The target was a glycosyltransferase family 2 protein from Porphyromonas somerae, possibly a single domain of it. The site was largely helical, with two adjoining loop residues, and the binder was a 121-residue nanobody.

Target sequence: MVKSTNRMNTTKLLSIIIPAYNVAPYIGKCLDSCLNQDIPHEHYEIIVVDDGSKDDTALVVKQYCNEYPNISYHYQETVAHSSLGVLV

Starting nanobody: QVQLVESGGRLVQTGGSLRLSCAASGDTSSVRAMGWFRQAPGKEREFVAAIFLRNGFTYYADSVAGRFTISRDNAKNTVALQMNSLKPEDTAIYYCAAGVLPFSEDSYRYWGQGTQVTVSS

One part of the site comprised target Gly28, Lys29, Asp32, Leu35 and loop residue Asn36. The other comprised target Val60, Gln63, Tyr64, Asn66, Glu67 and loop residue Tyr68. Numbering is sequential along each chain rather than by an antibody scheme.

All structures and interface effects were computed, not measured. Each design was made from, and compared with, the baseline, meaning the best nanobody up to that point.

## Design 1

Y59W in CDR2 and P102K in CDR3 together had a negative predicted effect. Binder Tyr59 and Pro102 had both packed against target Tyr64, and the variant could not be placed reliably. Either the larger ring or the flexible, charged lysine may have disturbed that packing.

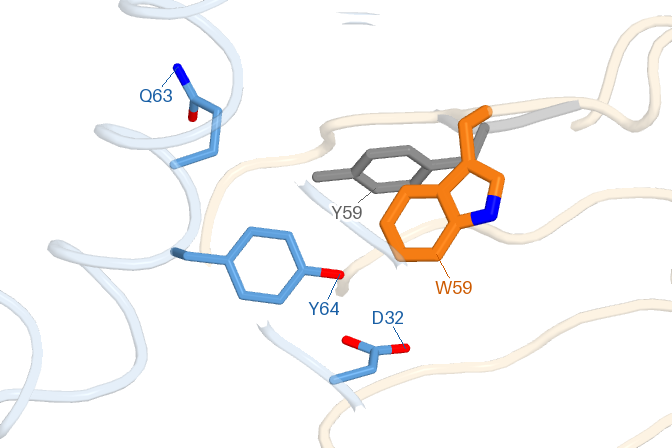
Y59W overlaid on the earlier pose near target Asp32, Gln63 and Tyr64, with the old side chain gray, the new one orange and target residues blue. Here and below, any dashes link polar atoms that lie close in one sampled model; only those that persist from model to model count as bonds in the text.

## Design 2

The predicted effect of V100D in CDR3 was positive. Binder Asp100 kept the backbone hydrogen bond to target Tyr68, and binder Phe57 gained packing against target Val60. The carboxylate found no partner, so any benefit was probably indirect. This design became the baseline.

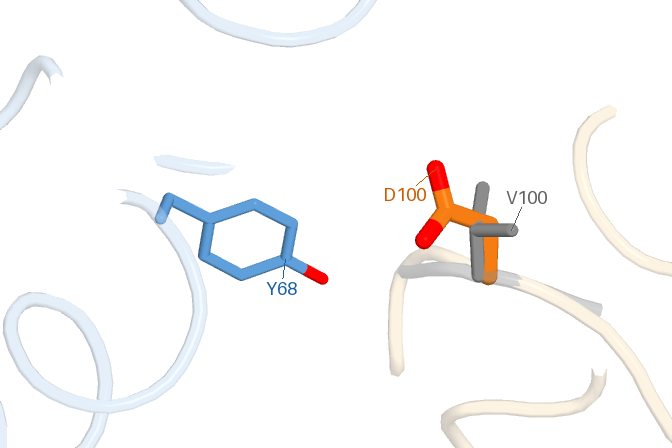
V100D beside target Tyr68.

## Design 3

L101F in CDR3 had a strongly negative predicted effect. Binder Leu101 had bridged both parts of the site, touching target Asp32, Leu35, Asn36 and Tyr68. Phenylalanine gave no dependable pose, suggesting that this space suited a branched aliphatic side chain better than a larger, flat ring.

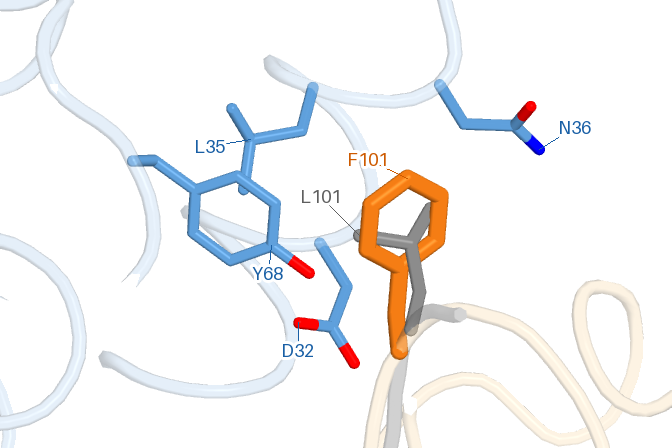
L101F among target Asp32, Leu35, Asn36 and Tyr68.

## Design 4

For F57N in CDR2, the predicted effect was strongly negative. Binder Phe57 had lain against target Leu59, Val60 and Gln63, and the new binding mode was uncertain. In this background, a small amide apparently could not replace that nonpolar coverage.

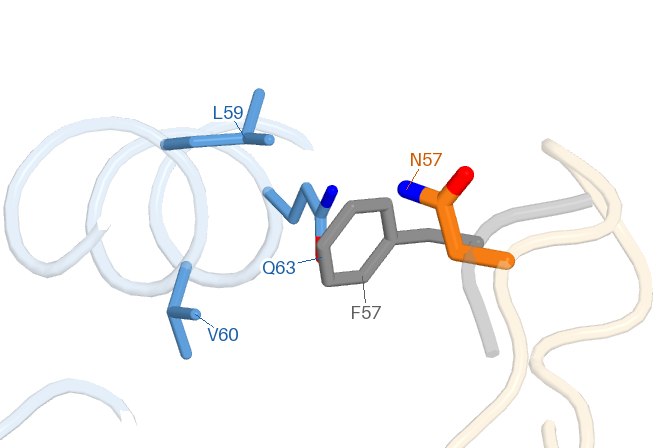
F57N near target Leu59, Val60 and Gln63.

## Design 5

Combining F103L and S104P in CDR3 produced a large negative predicted effect. Binder Phe103 had covered target Gly28, Lys29 and Asp32, and both edited residues had made backbone hydrogen bonds to Asp32. No reliable pose remained. Leucine offers less surface and proline lacks an amide hydrogen, so either could have contributed.

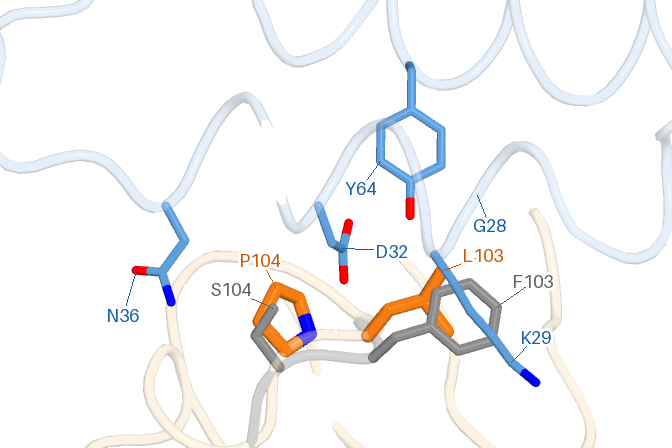
F103L and S104P overlaid on the earlier pose near target Gly28, Lys29, Asp32, Asn36 and Tyr64.

## Design 6

D106I in CDR3 was strongly negative in its predicted effect. Binder Asp106 had hydrogen-bonded to target Asn36, which an isoleucine side chain cannot do. Losing that polar link may explain why the complex could not be modelled with confidence.

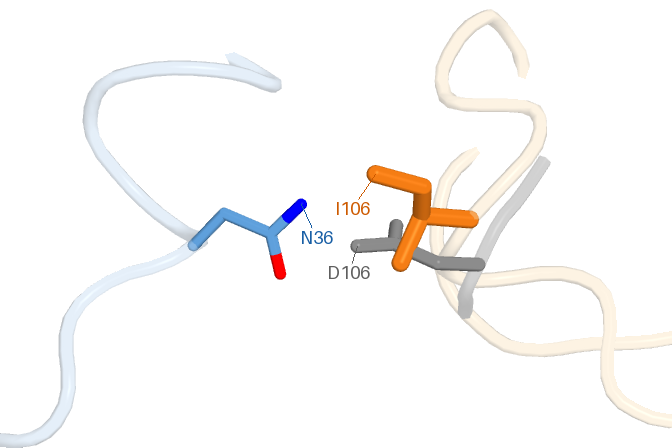
D106I beside target Asn36.

## Design 7

With Y59D, the predicted effect was strongly negative. Binder Tyr59 had packed against target Tyr64, whereas the aspartate variant had no well-defined placement. A short, charged side chain was probably a poor substitute for the ring.

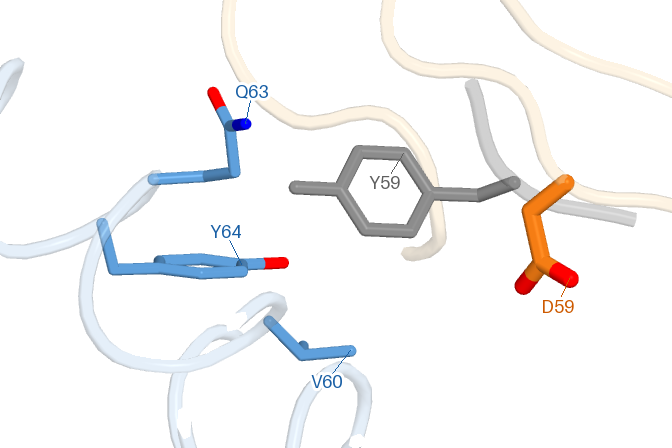
Y59D near target Val60, Gln63 and Tyr64.

## Design 8

N55S in CDR2 had a positive predicted effect. Binder Asn55 had hydrogen-bonded to target Gln63, while Ser55 only grazed target Gln63 and Glu67. The contacts did not explain the gain, but they suggested that the original bond was dispensable. Ser55 joined Asp100 in the baseline.

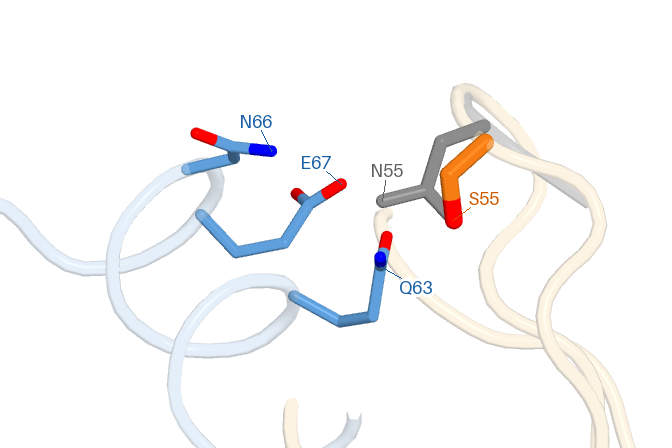
N55S near target Gln63, Asn66 and Glu67.

## Design 9

The predicted effect of R54W in CDR2 was strongly negative. Binder Arg54 had only marginal contact with target Asn66 and Glu67 in the baseline, yet tryptophan left the pose unresolved. A flexible cation may have suited this acidic edge better than a bulky, neutral ring.

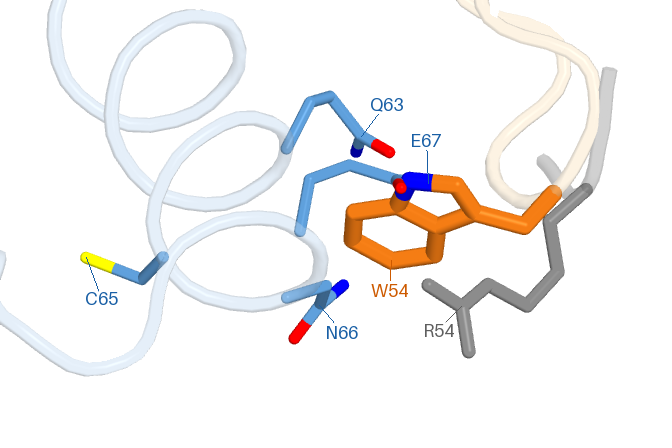
R54W overlaid on the earlier pose near target Gln63, Cys65, Asn66 and Glu67.

## Design 10

F52D and Y59I, both in CDR2, together had a large negative predicted effect. Binder Phe52 had packed against target Gln63, Tyr64, Glu67 and Tyr68, and binder Tyr59 against Tyr64. The variant lacked a credible pose. It removed both rings and introduced an acid near Glu67, but the edits could not be assessed separately.

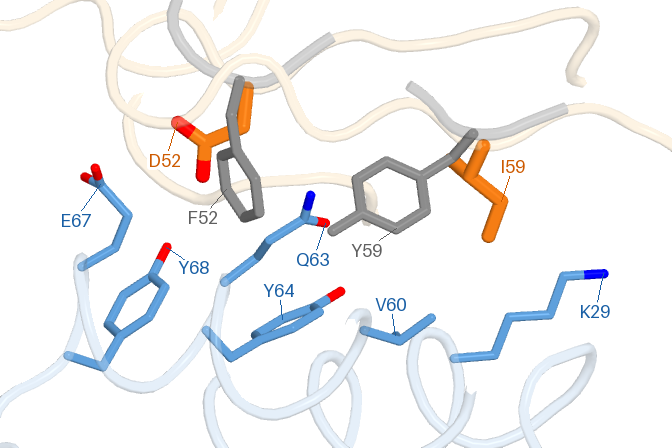
F52D and Y59I near target Lys29, Val60, Gln63, Tyr64, Glu67 and Tyr68.

## Design 11

On its own, F52N gave a strongly negative predicted effect. The packing of binder Phe52 around target Tyr64 and Tyr68 gave way to an uncertain pose. Asparagine is neutral, so the loss of nonpolar surface appeared damaging even without added charge.

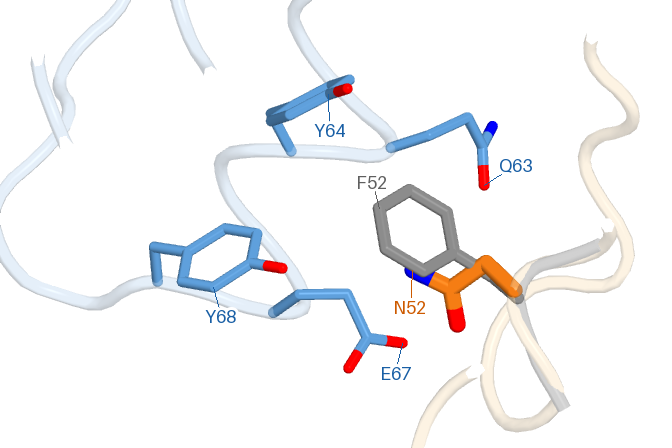
F52N overlaid on the earlier pose near target Gln63, Tyr64, Glu67 and Tyr68.

## Design 12

For D100Y, the predicted effect was negative. Binder Tyr100 retained the backbone hydrogen bond to target Tyr68, packed against target His41 and Tyr68, and hydrogen-bonded to His41. These added contacts did not account for the decline, and showed that touching more of the target need not help.

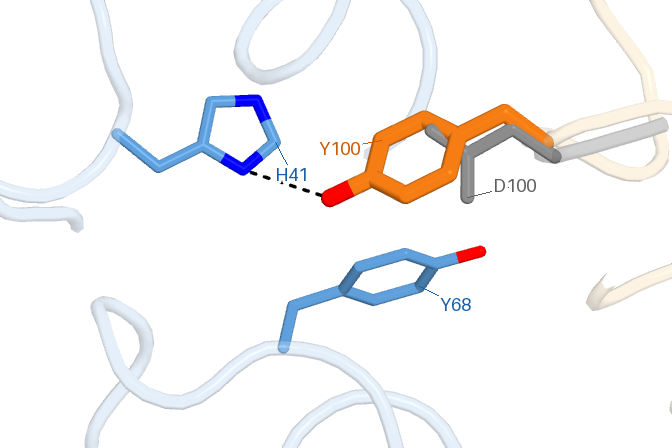
D100Y near target His41 and Tyr68.

## Design 13

F52R had a strongly negative predicted effect. Although arginine could in principle pair with target Glu67, no trustworthy pose emerged. The target tyrosines that had contacted binder Phe52 seemed to favor a nonpolar ring over a charged group.

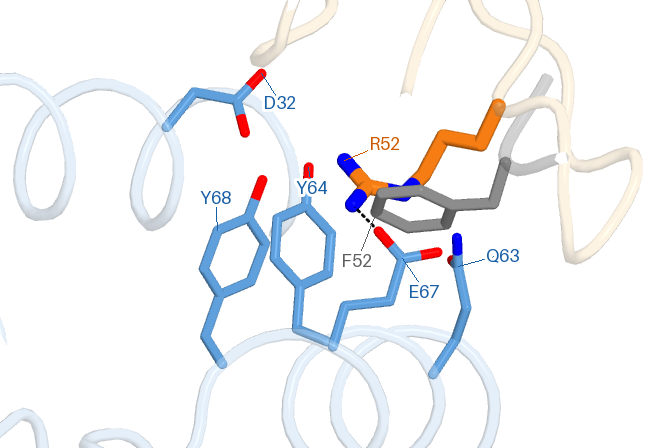
F52R near target Asp32, Gln63, Tyr64, Glu67 and Tyr68.

## Design 14

The predicted effect of Y59K was strongly negative. Lysine replaced the binder ring that had rested on target Tyr64, and the nanobody's position became uncertain. With either charge disfavored here, lost aromatic packing was a plausible common cause.

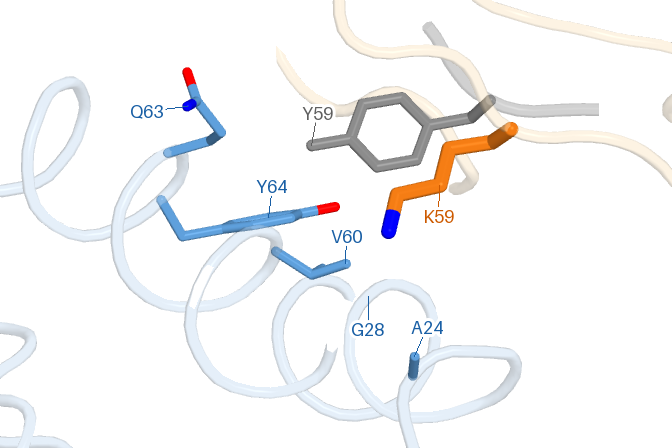
Y59K near target Ala24, Gly28, Val60, Gln63 and Tyr64.

## Design 15

Pairing F52Y with S104G led to a large negative predicted effect. No reliable pose preserved the packing of binder Phe52 or the backbone bond from binder Ser104 to target Asp32. The added hydroxyl may have crowded the interface, or glycine may have loosened CDR3.

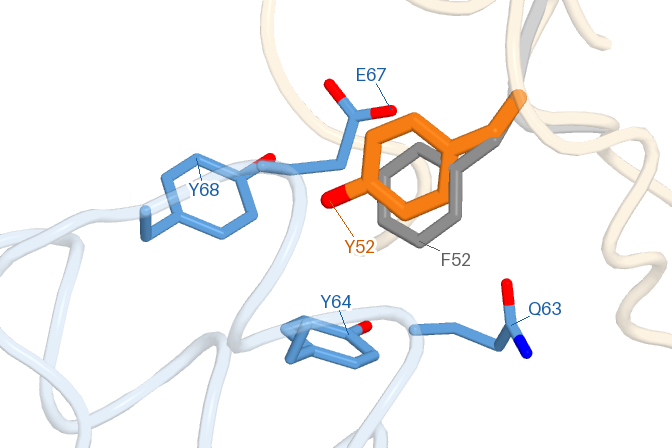
F52Y overlaid on the earlier pose near target Gln63, Tyr64, Glu67 and Tyr68.

## Design 16

T28I in CDR1 and F57N together had a positive predicted effect. Binder position 28 made no persistent target contact before or after. Binder Asn57 gave up the packing against target Leu59 and Val60, but still touched target Gln63 and now hydrogen-bonded to it. Further hydrogen bonds formed from binder Tyr59 to Gln63, Ser55 to target Glu67, and Arg54 to the target Asn66 backbone, while binder Phe52 lost its packing against Gln63.

F57N had been unfavorable in design 4, which lacked both Ser55 and Ile28. Either might have enabled this more polar arrangement, so no single edit could be credited. Both edits entered the baseline.

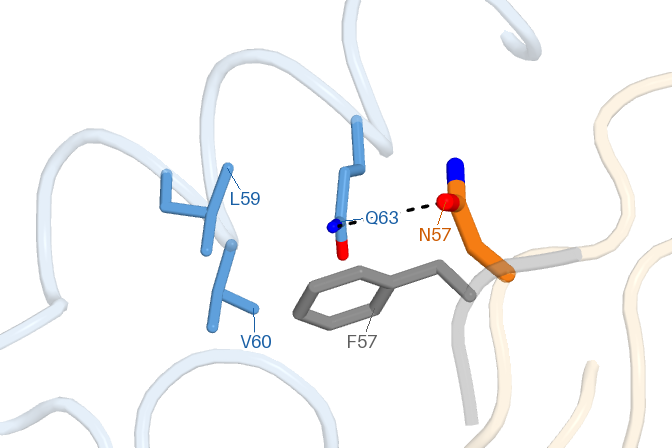
F57N near target Leu59, Val60 and Gln63.

## Design 17

With Y59Q, the predicted effect was strongly negative. Binder Gln59 kept the hydrogen bond to target Gln63 but lost the packing against target Tyr64. This pointed to the tyrosine ring as the more important feature, consistent with designs 7 and 14.

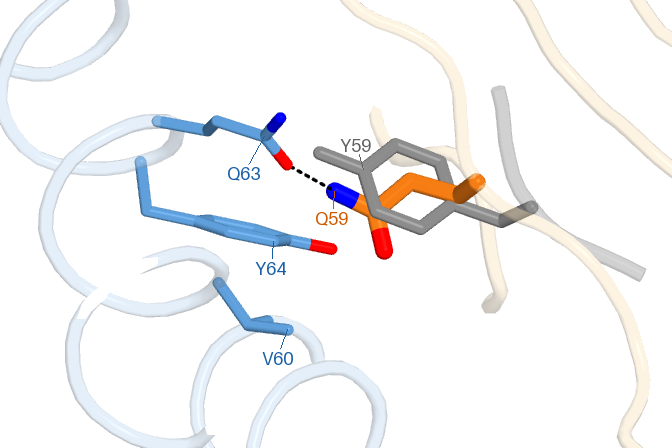
Y59Q near target Val60, Gln63 and Tyr64.

## Design 18

D100P produced a large negative predicted effect. Valine, aspartate and tyrosine at this binder position had all supported a backbone hydrogen bond to target Tyr68, but proline yielded no dependable pose. Its constrained backbone and missing amide hydrogen may have disrupted that geometry.

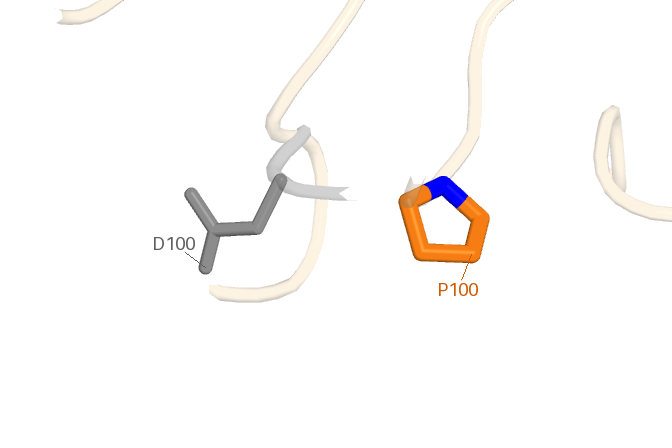
D100P, with no target residue close enough to be drawn.

## Design 19

The predicted effect of A33T in CDR1 was positive. Neither Ala33 nor Thr33 of the binder made sustained contact with the target, so the contacts offered no explanation, although threonine might have supported neighboring loops. The edit was retained.

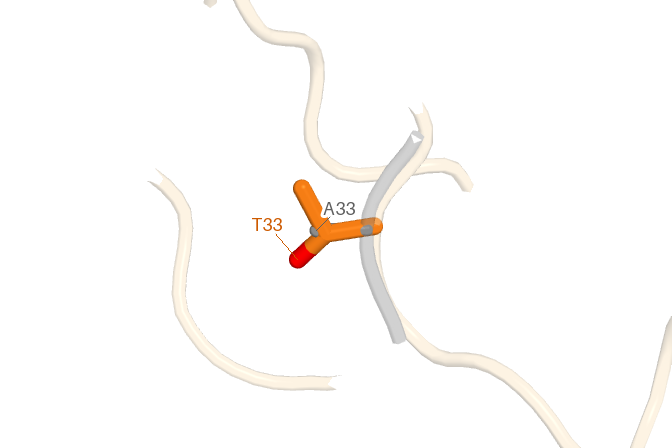
A33T, with no target residue close enough to be drawn.

## Final design and site preferences

Design 19 was the best overall, carrying T28I, A33T, N55S, F57N and V100D. Its interface was modelled with confidence, and its predicted effect relative to the start was strongly positive.

Final nanobody: QVQLVESGGRLVQTGGSLRLSCAASGDISSVRTMGWFRQAPGKEREFVAAIFLRSGNTYYADSVAGRFTISRDNAKNTVALQMNSLKPEDTAIYYCAAGDLPFSEDSYRYWGQGTQVTVSS

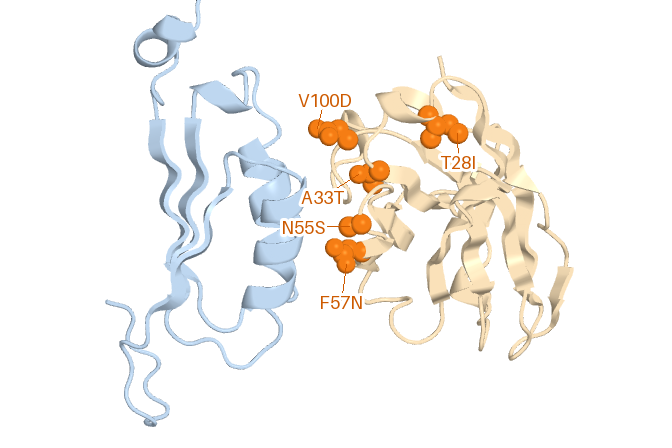
The final complex, with the target pale blue, the binder pale orange and side chains that differ from the start as orange spheres.

The predictions favored a conserved packing core. Binder Phe52 supplied a nonpolar ring against target Tyr64 and Tyr68, Tyr59 placed another ring against Tyr64, and Leu101 provided an aliphatic fit between target Leu35 and Tyr68. Binder Pro102 packed against Tyr64, while Phe103 and Ser104 made backbone bonds to target Asp32, although these residues were only changed in paired edits.

Around the core, the models favored polar partners. Binder Arg32 and Arg54 formed salt bridges with target Glu67, and the small Ser55 hydrogen-bonded to it. Binder Asp106 bonded to target Asn36, and aspartate was the preferred residue tried at position 100. Binder Asn57 suited target Gln63, but was favorable only alongside Ser55 and Ile28. Ile28 and Thr33 accompanied gains without steady target contact.

The predictions argued against polar or charged replacements for binder Phe52 and Tyr59, aromatic bulk at positions 54, 100 and 101, proline at 100, and a hydrophobic replacement for Asp106.